# Nanobody design against a TfoX C-terminal domain-containing protein

Target, TfoX C-terminal domain-containing protein: MNDELLNLKNLGKTSTQWLHAVGIHSATDLRRLGSVGAYRAVRARGFRASKVLLYAIEGALLDVHWNELSPDHKAALLGELETFPVRNKS

Starting nanobody binder, numbered sequentially along the chain: QLQLVESGGGLVQAGGSLRLSCTASGSTYFMGWFRQGPGKEREFVAYIRSFSGTTYYADSVKGRFTISRDNAKNTLYLQMNSLKSEDTAVYYCAALYISGGTAELVWGKGTRVTVSS

Predicted structure:
């Protein structure tokens, strides 16, 4: 059985293991939480994810490589992270 | 600079409904609602990502409030149903403005909602 998350762009063995550890097992789970929500859950668990993971998840949900996110888009993700708290690990 | 204008506040009986609006003068990445009740700190209510339409809600309003956006009009809405006295607050529209790789949070002046018993 293939890991559904590994079929998404930008996600590799380490990032998918972290996502599984916080209860995220599918693209549907990932879309429900969104990039900021999923990133927060991974960080709250204590994993030492960098901001690259935040960008990687956003790109995965948009089906683009994370390095194709514009500087403005990356700034928007960081602004969302700082501005809008998301409860329930999401 | 981005400008935000809220409307739709008013007096409503508990159990009733109101719809708030916020029009932005330009493009935004995210828009949301915060509120400040009497003697309380400003608290998050809901926000929406302009691009994807993904929504997020504070637990206290989930299931009762619906945030939405008309991208063509740069207008944010908050449909508030099953209102309670604890929803009484000034409701502020907020938007994230991005320029040159930096983010700036912009606030409207607020619109007052009073829920009477």
């Amino acid at each position: 059985m293939n890991d559904e998350l590994l079929n998404l762009k930008n996600l590799g063995k380490t990032s998918t293991q972290w996502l599984h550890a916080v209860g995220i097992h599918s693209a549907t789970d990932l879309r429900r939480l969104g990039s900021v929500g999923a990133y927060r859950a991974v960080r709250a668990r204590g994993f030492r994810a960098s901001k690259v993971l935040l960008y990687a998840i956003e790109g995965a949900l948009l089906d683009v490589h994370w390095n194709e996110l514009s500087p403005d888009h990356k700034a928007a993700l960081l602004g969302e992270l700082e501005t809008f708290p998301v409860r329930n690990k999401s | 600079q981005l400008q935000l204008v809220e409307s739709g506040g008013g007096l409503v009986q508990a159990g009733g409904s109101l719809r708030l609006s916020c029009t932005a003068s330009g493009s935004t990445y995210f828009m949301g609602w915060f509120r400040q009740g009497p003697g309380k700190e400003r608290e998050f209510v809901a926000y929406i990502r302009s691009f994807s339409g993904t929504t997020y809600y504070a637990d206290s309003v989930k299931g009762r409030f619906t945030i939405s956006r008309d991208n063509a009009k740069n207008t944010l809405y908050l449909q508030m149903n099953s209102l309670k006295s604890e929803d009484t607050a000034v409701y502020y529209c907020a938007a994230l403005y991005i320029s040159g790789g930096t983010a700036e949070l912009v606030w409207g002046k607020g619109t007052r909602v009073t829920v009477s018993s």

All structures and binding effects are computed rather than measured, so they may be mistaken.

## Step 1

The binder's Tyr29 changes to Thr and Ile98 to Phe. Both original residues rest on target Asp72 and Ala76, with Tyr29 also reaching His73 and Ile98 reaching Ala75.

Following these mutations, the complex shows impaired predicted binding. No reliable binding geometry emerges, so contacts cannot explain the loss.

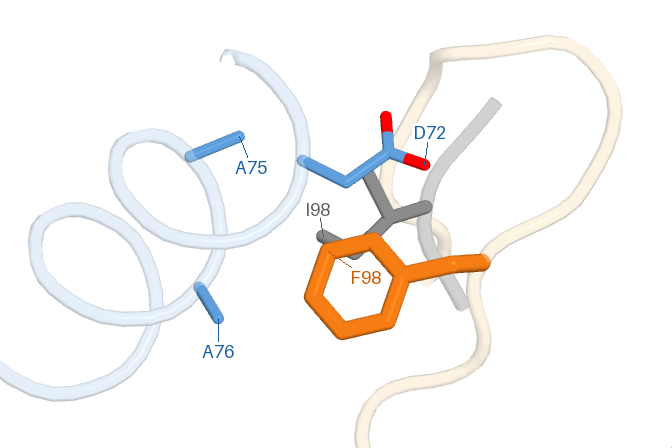
Ile98 to Phe beside target Asp72, Ala75 and Ala76, with the old side chain gray, the new one orange and target residues blue. Only one of the repeated predictions is pictured each time, with dashes for its possible hydrogen bonds; the text counts only contacts that most of the models share.

## Step 2

Arg49 changes to Asn and Ile98 to Leu. Arg49 forms salt bridges with target Glu58 and Glu80, while Ile98 lies on the target helix around Ala75.

Here the pair lowers predicted binding. The binder's placement is uncertain, but neutral Asn presumably cannot replace a positive charge between the glutamates.

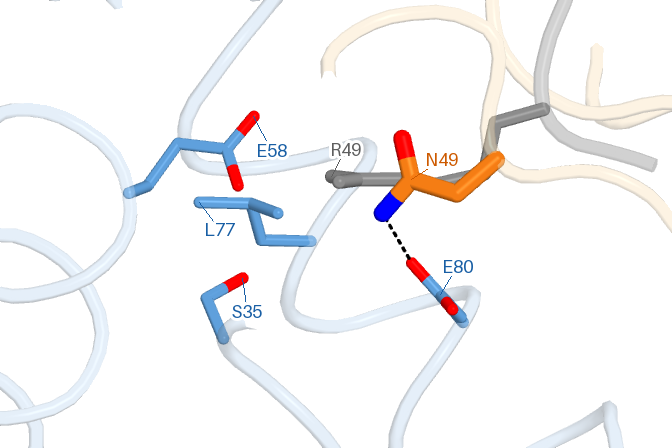
Arg49 to Asn, with target Ser35, Glu58, Leu77 and Glu80.

## Step 3

Tyr29 changes to Met, Phe30 to Asn and Phe51 to Leu. On the target, Tyr29 sits by His73, Phe30 covers Ala76, Glu80 and Phe84, and Phe51 touches Leu62.

The computed outcome is a destabilized complex. It has no dependable structure, though polar Asn30 may cover target Phe84 poorly.

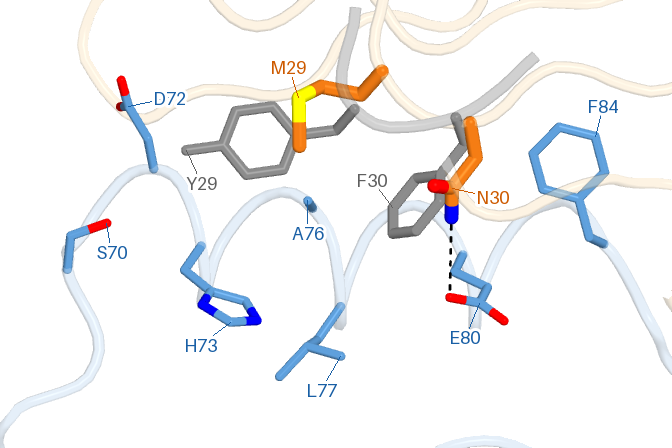
Phe30 to Asn and Tyr29 to Met, near target His73, Ala76, Glu80 and Phe84.

## Step 4

Phe30 changes to Tyr, Ile98 to Leu and Ala103 to Leu. The first two positions share target Ala76, while Ala103 grazes Ala75 and Gly79.

These mutations are predicted to render the binder less potent. Its orientation is unresolved, leaving the cause open.

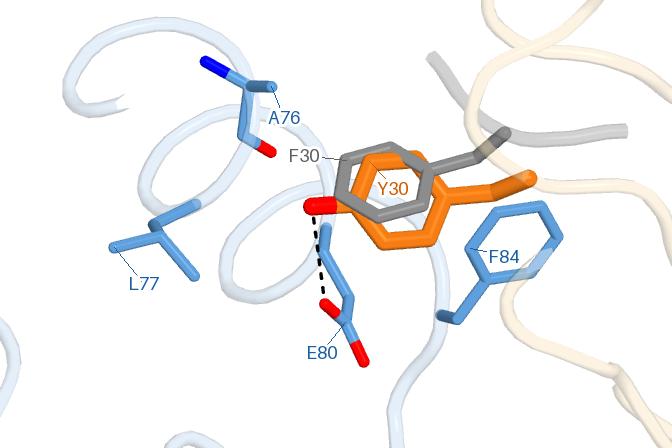
Phe30 to Tyr, with target Ala76, Leu77, Glu80 and Phe84.

## Step 5

Phe30 changes to Lys and Tyr47 to Met. Both rings lie against target Glu80 and Phe84, and Tyr47 hydrogen-bonds to Glu80.

The variant is expected to lose affinity. It cannot be placed reliably, but Met lacks the hydroxyl that serves Glu80, which may contribute.

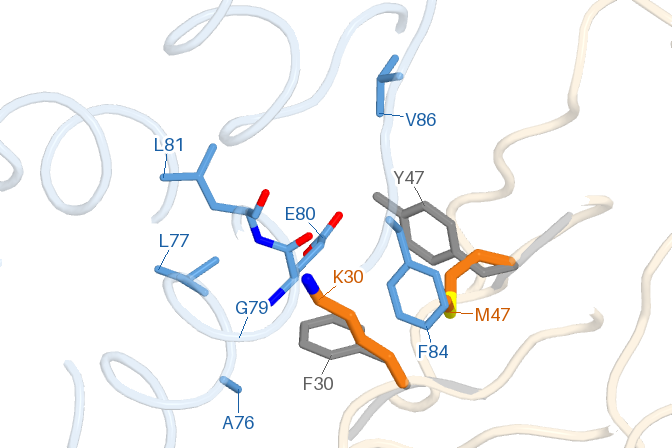
Phe30 to Lys and Tyr47 to Met, overlaid on the parent's pose near target Glu80 and Phe84.

## Step 6

Tyr29 changes to His, Tyr47 to Val and Ala103 to Thr. On the target, Tyr29 meets Asp72, His73 and Ala76, Tyr47 bonds to Glu80, and Ala103 brushes Ala75 and Gly79.

Affinity is estimated to be lower than that of the parent sequence, still the starting design. New contacts are uncertain, though losing Tyr47 is again a plausible cost.

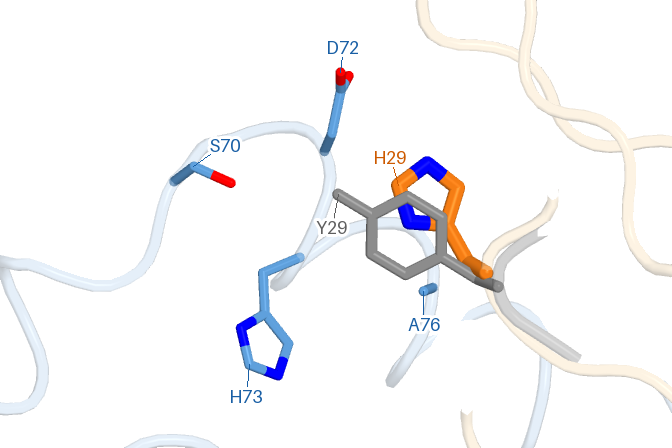
Tyr29 to His, with target Ser70, Asp72, His73 and Ala76.

## Step 7

Tyr29 changes to Thr, Phe30 to Val and Ile98 to Asn. All three original side chains gather around target Ala76.

Following these mutations, predicted binding is about unchanged, and the parent sequence stays. The binder shifts, with Thr29 on target Ala76, Val30 on Glu80 and Phe84, and Asn98 scarcely engaged. Binder Phe44 leaves target Phe84 and gains contact with Val86 and a backbone hydrogen bond to Asn88, perhaps offsetting the losses.

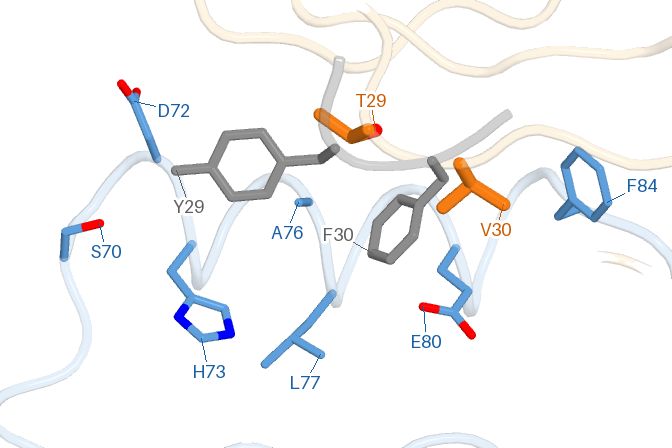
Phe30 to Val and Tyr29 to Thr, near target His73, Ala76, Glu80 and Phe84.

## Step 8

Tyr47 changes to Val, Gly101 to Phe and Thr102 to Tyr. Tyr47 bonds to target Glu80, Gly101 makes a backbone hydrogen bond to Asp72, and Thr102 skims Ala75.

Here the combination lowers computed binding. No trustworthy arrangement results, and either the missing Tyr47 or the bulkier loop could be responsible.

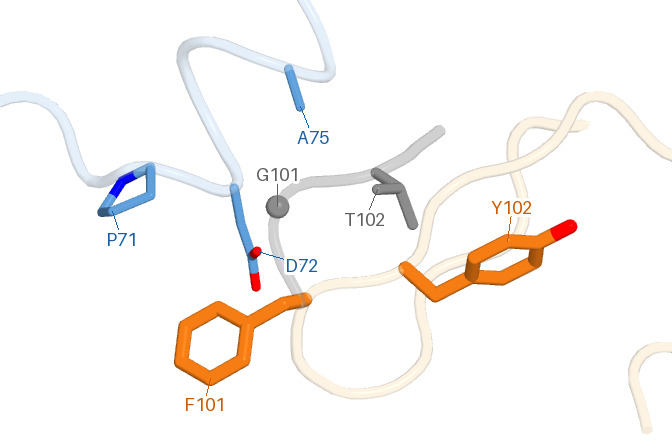
Gly101 to Phe and Thr102 to Tyr, overlaid on the parent's pose near target Pro71, Asp72 and Ala75.

## Step 9

Thr54 changes to Asp and Ile98 to Val. Thr54 has no consistent partner, whereas Ile98 touches target Asp72, Ala75 and Ala76.

The predicted outcome is a stabilized complex, and this variant becomes the parent sequence. Asp54 forms a salt bridge with target Lys89, Val98 keeps Asp72 and Ala76, and binder Phe30 gains target Thr83. The charge pair, an easier fit for compact Val, or both may help.

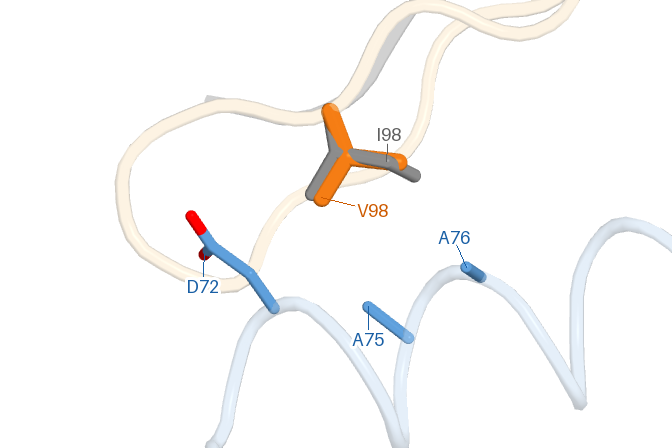
Ile98 to Val, with target Asp72, Ala75 and Ala76.

## Step 10

Phe30 changes to Tyr and Leu96 to Val. Phe30 now covers target Gly79, Glu80, Thr83 and Phe84, and Leu96 rests on Ala76 and Gly79.

The pair renders the binder less potent in the prediction. Tyr30 hydrogen-bonds to target Glu80 and the Ala76 backbone, while Val96 moves to Thr83 and Phe84. Binder Gly101 loses its bond to target Asp72, but the contacts do not clearly explain the decline.

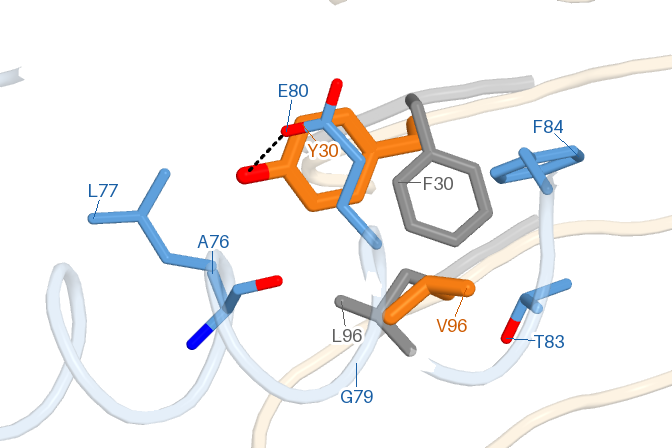
Phe30 to Tyr and Leu96 to Val, near target Ala76, Glu80, Thr83 and Phe84.

## Step 11

Asp54 changes to Tyr, Tyr56 to Ser and Leu96 to Phe. On the target, Asp54 pairs with Lys89, Tyr56 lies on Arg87 and Lys89, and Leu96 meets Ala76 and Gly79.

This variant is predicted to lose affinity. Tyr54 turns to target Leu33 and Gly34, Ser56 loses steady contact, and Phe96 gains no partners. Releasing the target's basic tail may be the cost.

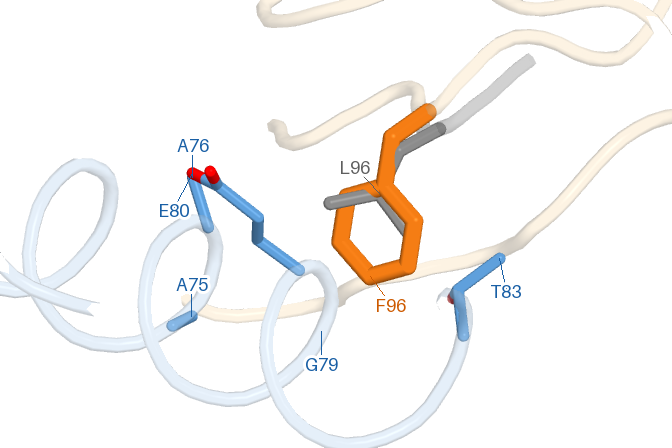
Leu96 to Phe, near target Ala76, Gly79 and Thr83.

## Step 12

Phe51 changes to Leu, Ser52 to Thr and Ala103 to Pro. In the parent sequence, neither Phe51 nor Ser52 has a lasting contact, and Ala103 touches target Ala75.

Affinity is estimated to exceed that of the parent sequence, and all three mutations carry forward. Leu51 reaches target Leu62, Thr52 grazes it, and Pro103 spans Ala75 and Gly79. Proline may stiffen the loop against these small residues, though its effect is not isolated.

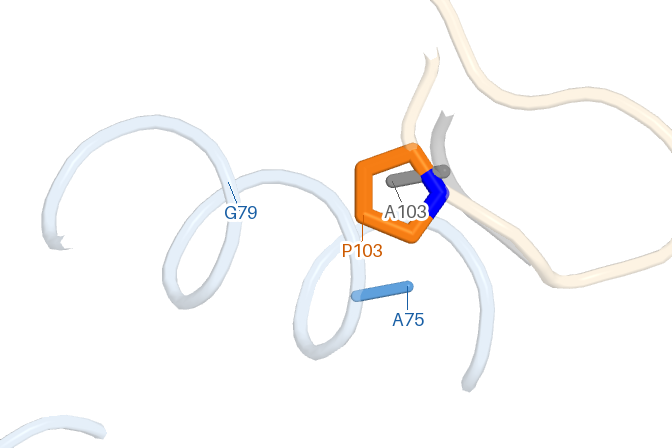
Ala103 to Pro, with target Ala75 and Gly79.

## Step 13

Arg49 changes to Lys, Leu96 to His and Pro103 to Trp. Arg49 bridges target Glu58 and Glu80, and the other two share Gly79.

Following these mutations, the modelled complex shows impaired binding. Lys49 retains the salt bridges, His96 hydrogen-bonds to target Thr83 and the Gly79 backbone, and Trp103 extends to Leu78 and Glu82. These added contacts leave the loss unexplained.

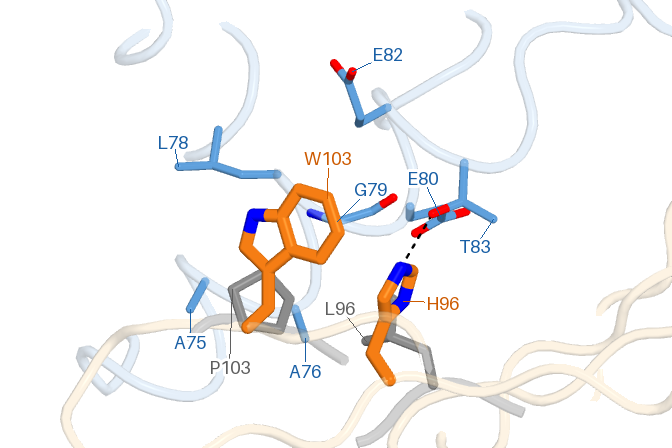
Leu96 to His and Pro103 to Trp, near target Leu78, Gly79, Glu82 and Thr83.

## Step 14

Phe30 changes to Tyr, Leu96 to Val and Leu105 to Thr. On the target, Phe30 covers Glu80, Thr83 and Phe84, Leu96 meets Ala76 and Gly79, and Leu105 touches Thr83.

Here the trio raises predicted binding and gives the new parent sequence. Tyr30 hydrogen-bonds to target Glu80 and Thr105 to Thr83, while Val96 settles on Gly79 and Thr83. Matching hydroxyls to polar partners probably helps. Tyr30 and Val96 fare worse in step 10, so the difference may lie in Thr105, the step 12 mutations, or both.

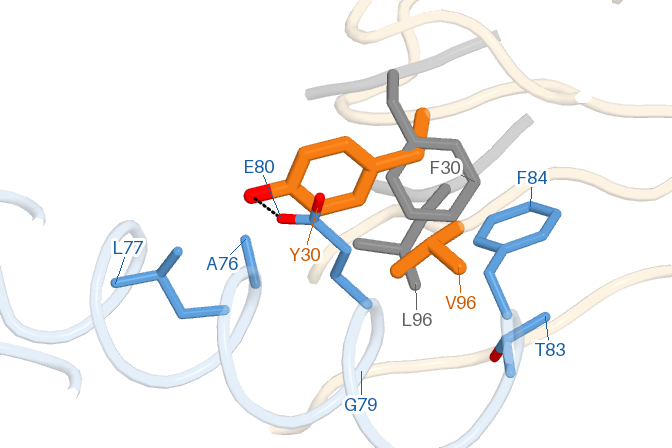
Phe30 to Tyr and Leu96 to Val, near target Gly79, Glu80, Thr83 and Phe84.

## Step 15

Tyr29 changes to Leu and Gly101 to Phe. Tyr29 rests on target Ala76, and Gly101 lightly contacts Asp72 and Ala75.

The computed outcome is a strongly destabilized complex. Leu29 keeps Ala76, Phe101 meets target Pro71 and Asp72, and binder Phe34 loses target Thr83. These modest contact changes hardly explain the drop, but the loop may need glycine's flexibility, consistent with step 8.

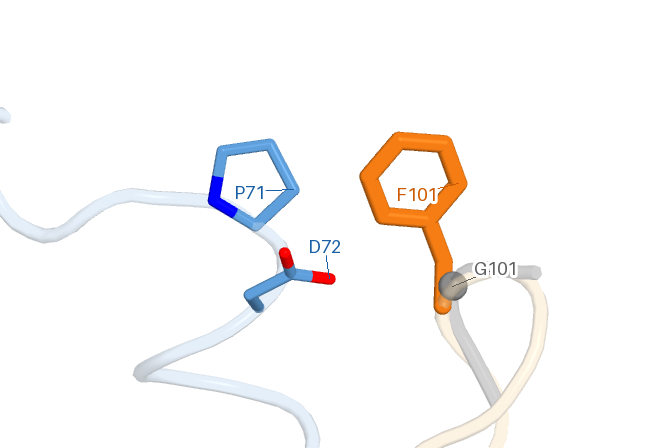
Gly101 to Phe, with target Pro71 and Asp72.

## Step 16

Tyr30 changes to Phe and Ala94 to Leu. Tyr30 hydrogen-bonds to target Glu80, and Ala94 only just reaches Phe84.

The mutations are expected to render the binder less potent. Phe30 keeps the ring contacts without the hydrogen bond, and Leu94 presses on Phe84. Binder Phe34 loses target Thr83 and Pro85, so crowding may matter alongside the missing hydroxyl.

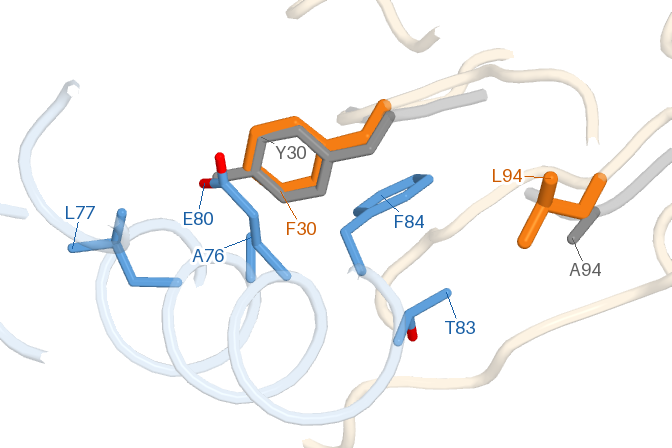
Tyr30 to Phe and Ala94 to Leu, near target Glu80, Thr83 and Phe84.

## Step 17

Tyr30 changes to Ile and Tyr47 to Ile. Both tyrosines hydrogen-bond to target Glu80 and lie against Phe84.

The variant is predicted to lose much affinity. The isoleucines still touch Glu80 and Phe84, but their side chains cannot hydrogen-bond. This suggests that aliphatic contact is a poor substitute for the paired tyrosines.

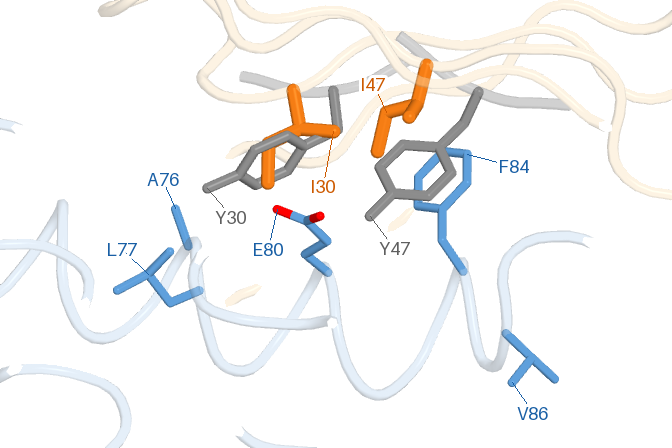
Tyr30 to Ile and Tyr47 to Ile, near target Glu80, Phe84 and Val86.

## Step 18

Tyr30 changes to Trp, Tyr47 to Ile and Pro103 to Leu. The tyrosines hold target Glu80, and Pro103 covers Ala75 and Gly79.

Affinity is estimated to be far below that of the parent sequence. The binding mode is uncertain, but removing both tyrosines is a likely contributor, as in step 17.

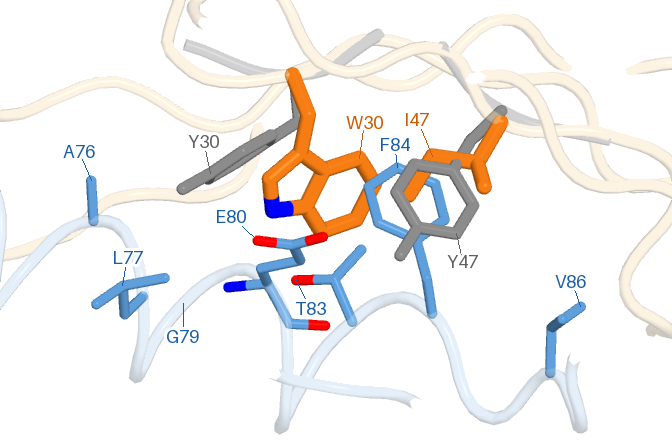
Tyr30 to Trp and Tyr47 to Ile, overlaid on the parent's pose near target Glu80 and Phe84.

## What the target wants

The best design comes from step 14 and is predicted to bind far better than the start, with moderate confidence in its interface. It carries Phe30 to Tyr, Phe51 to Leu, Ser52 to Thr, Thr54 to Asp, Leu96 to Val, Ile98 to Val, Ala103 to Pro and Leu105 to Thr.

Final sequence: QLQLVESGGGLVQAGGSLRLSCTASGSTYYMGWFRQGPGKEREFVAYIRSLTGDTYYADSVKGRFTISRDNAKNTLYLQMNSLKSEDTAVYYCAAVYVSGGTPETVWGKGTRVTVSS

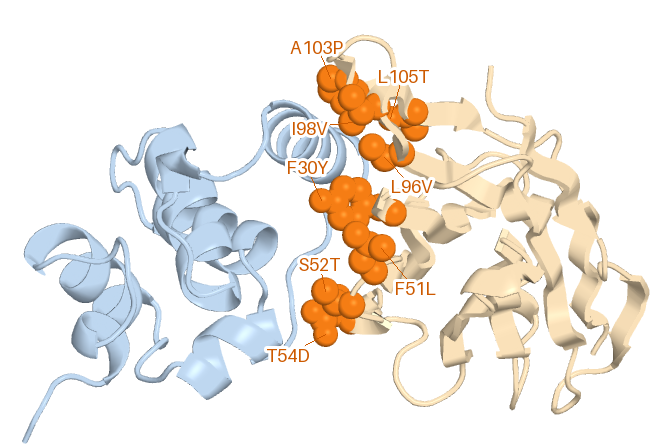
The final complex, with the target pale blue, the binder pale orange and side chains that differ from the start as orange spheres.

Because mutations always come in groups, preferences at single positions are inferences. The predictions favor a binder centered on target Glu80 and Phe84. Binder Tyr30 and Tyr47 offer hydroxyls to the glutamate and rings to the phenylalanine, Arg49 supplies positive charge between target Glu58 and Glu80, and binder Phe34 and Phe44 add aromatic cover over Phe84 and Pro85.

Along the target's small Ala75, Ala76 and Gly79, the predictions favor compact, nonpolar Val96, Val98 and Pro103, flanked by Tyr29, with the Thr105 hydroxyl meeting target Thr83. Binder Asp54 and Leu51 arrive in improved variants, but their contacts are not steady features of the final interface.

The predictions disfavor combinations that replace binder Tyr47 or Arg49, put Phe in place of Gly101, or place bulky side chains at 94, 96, 98 or 103, even when these touch more of the target.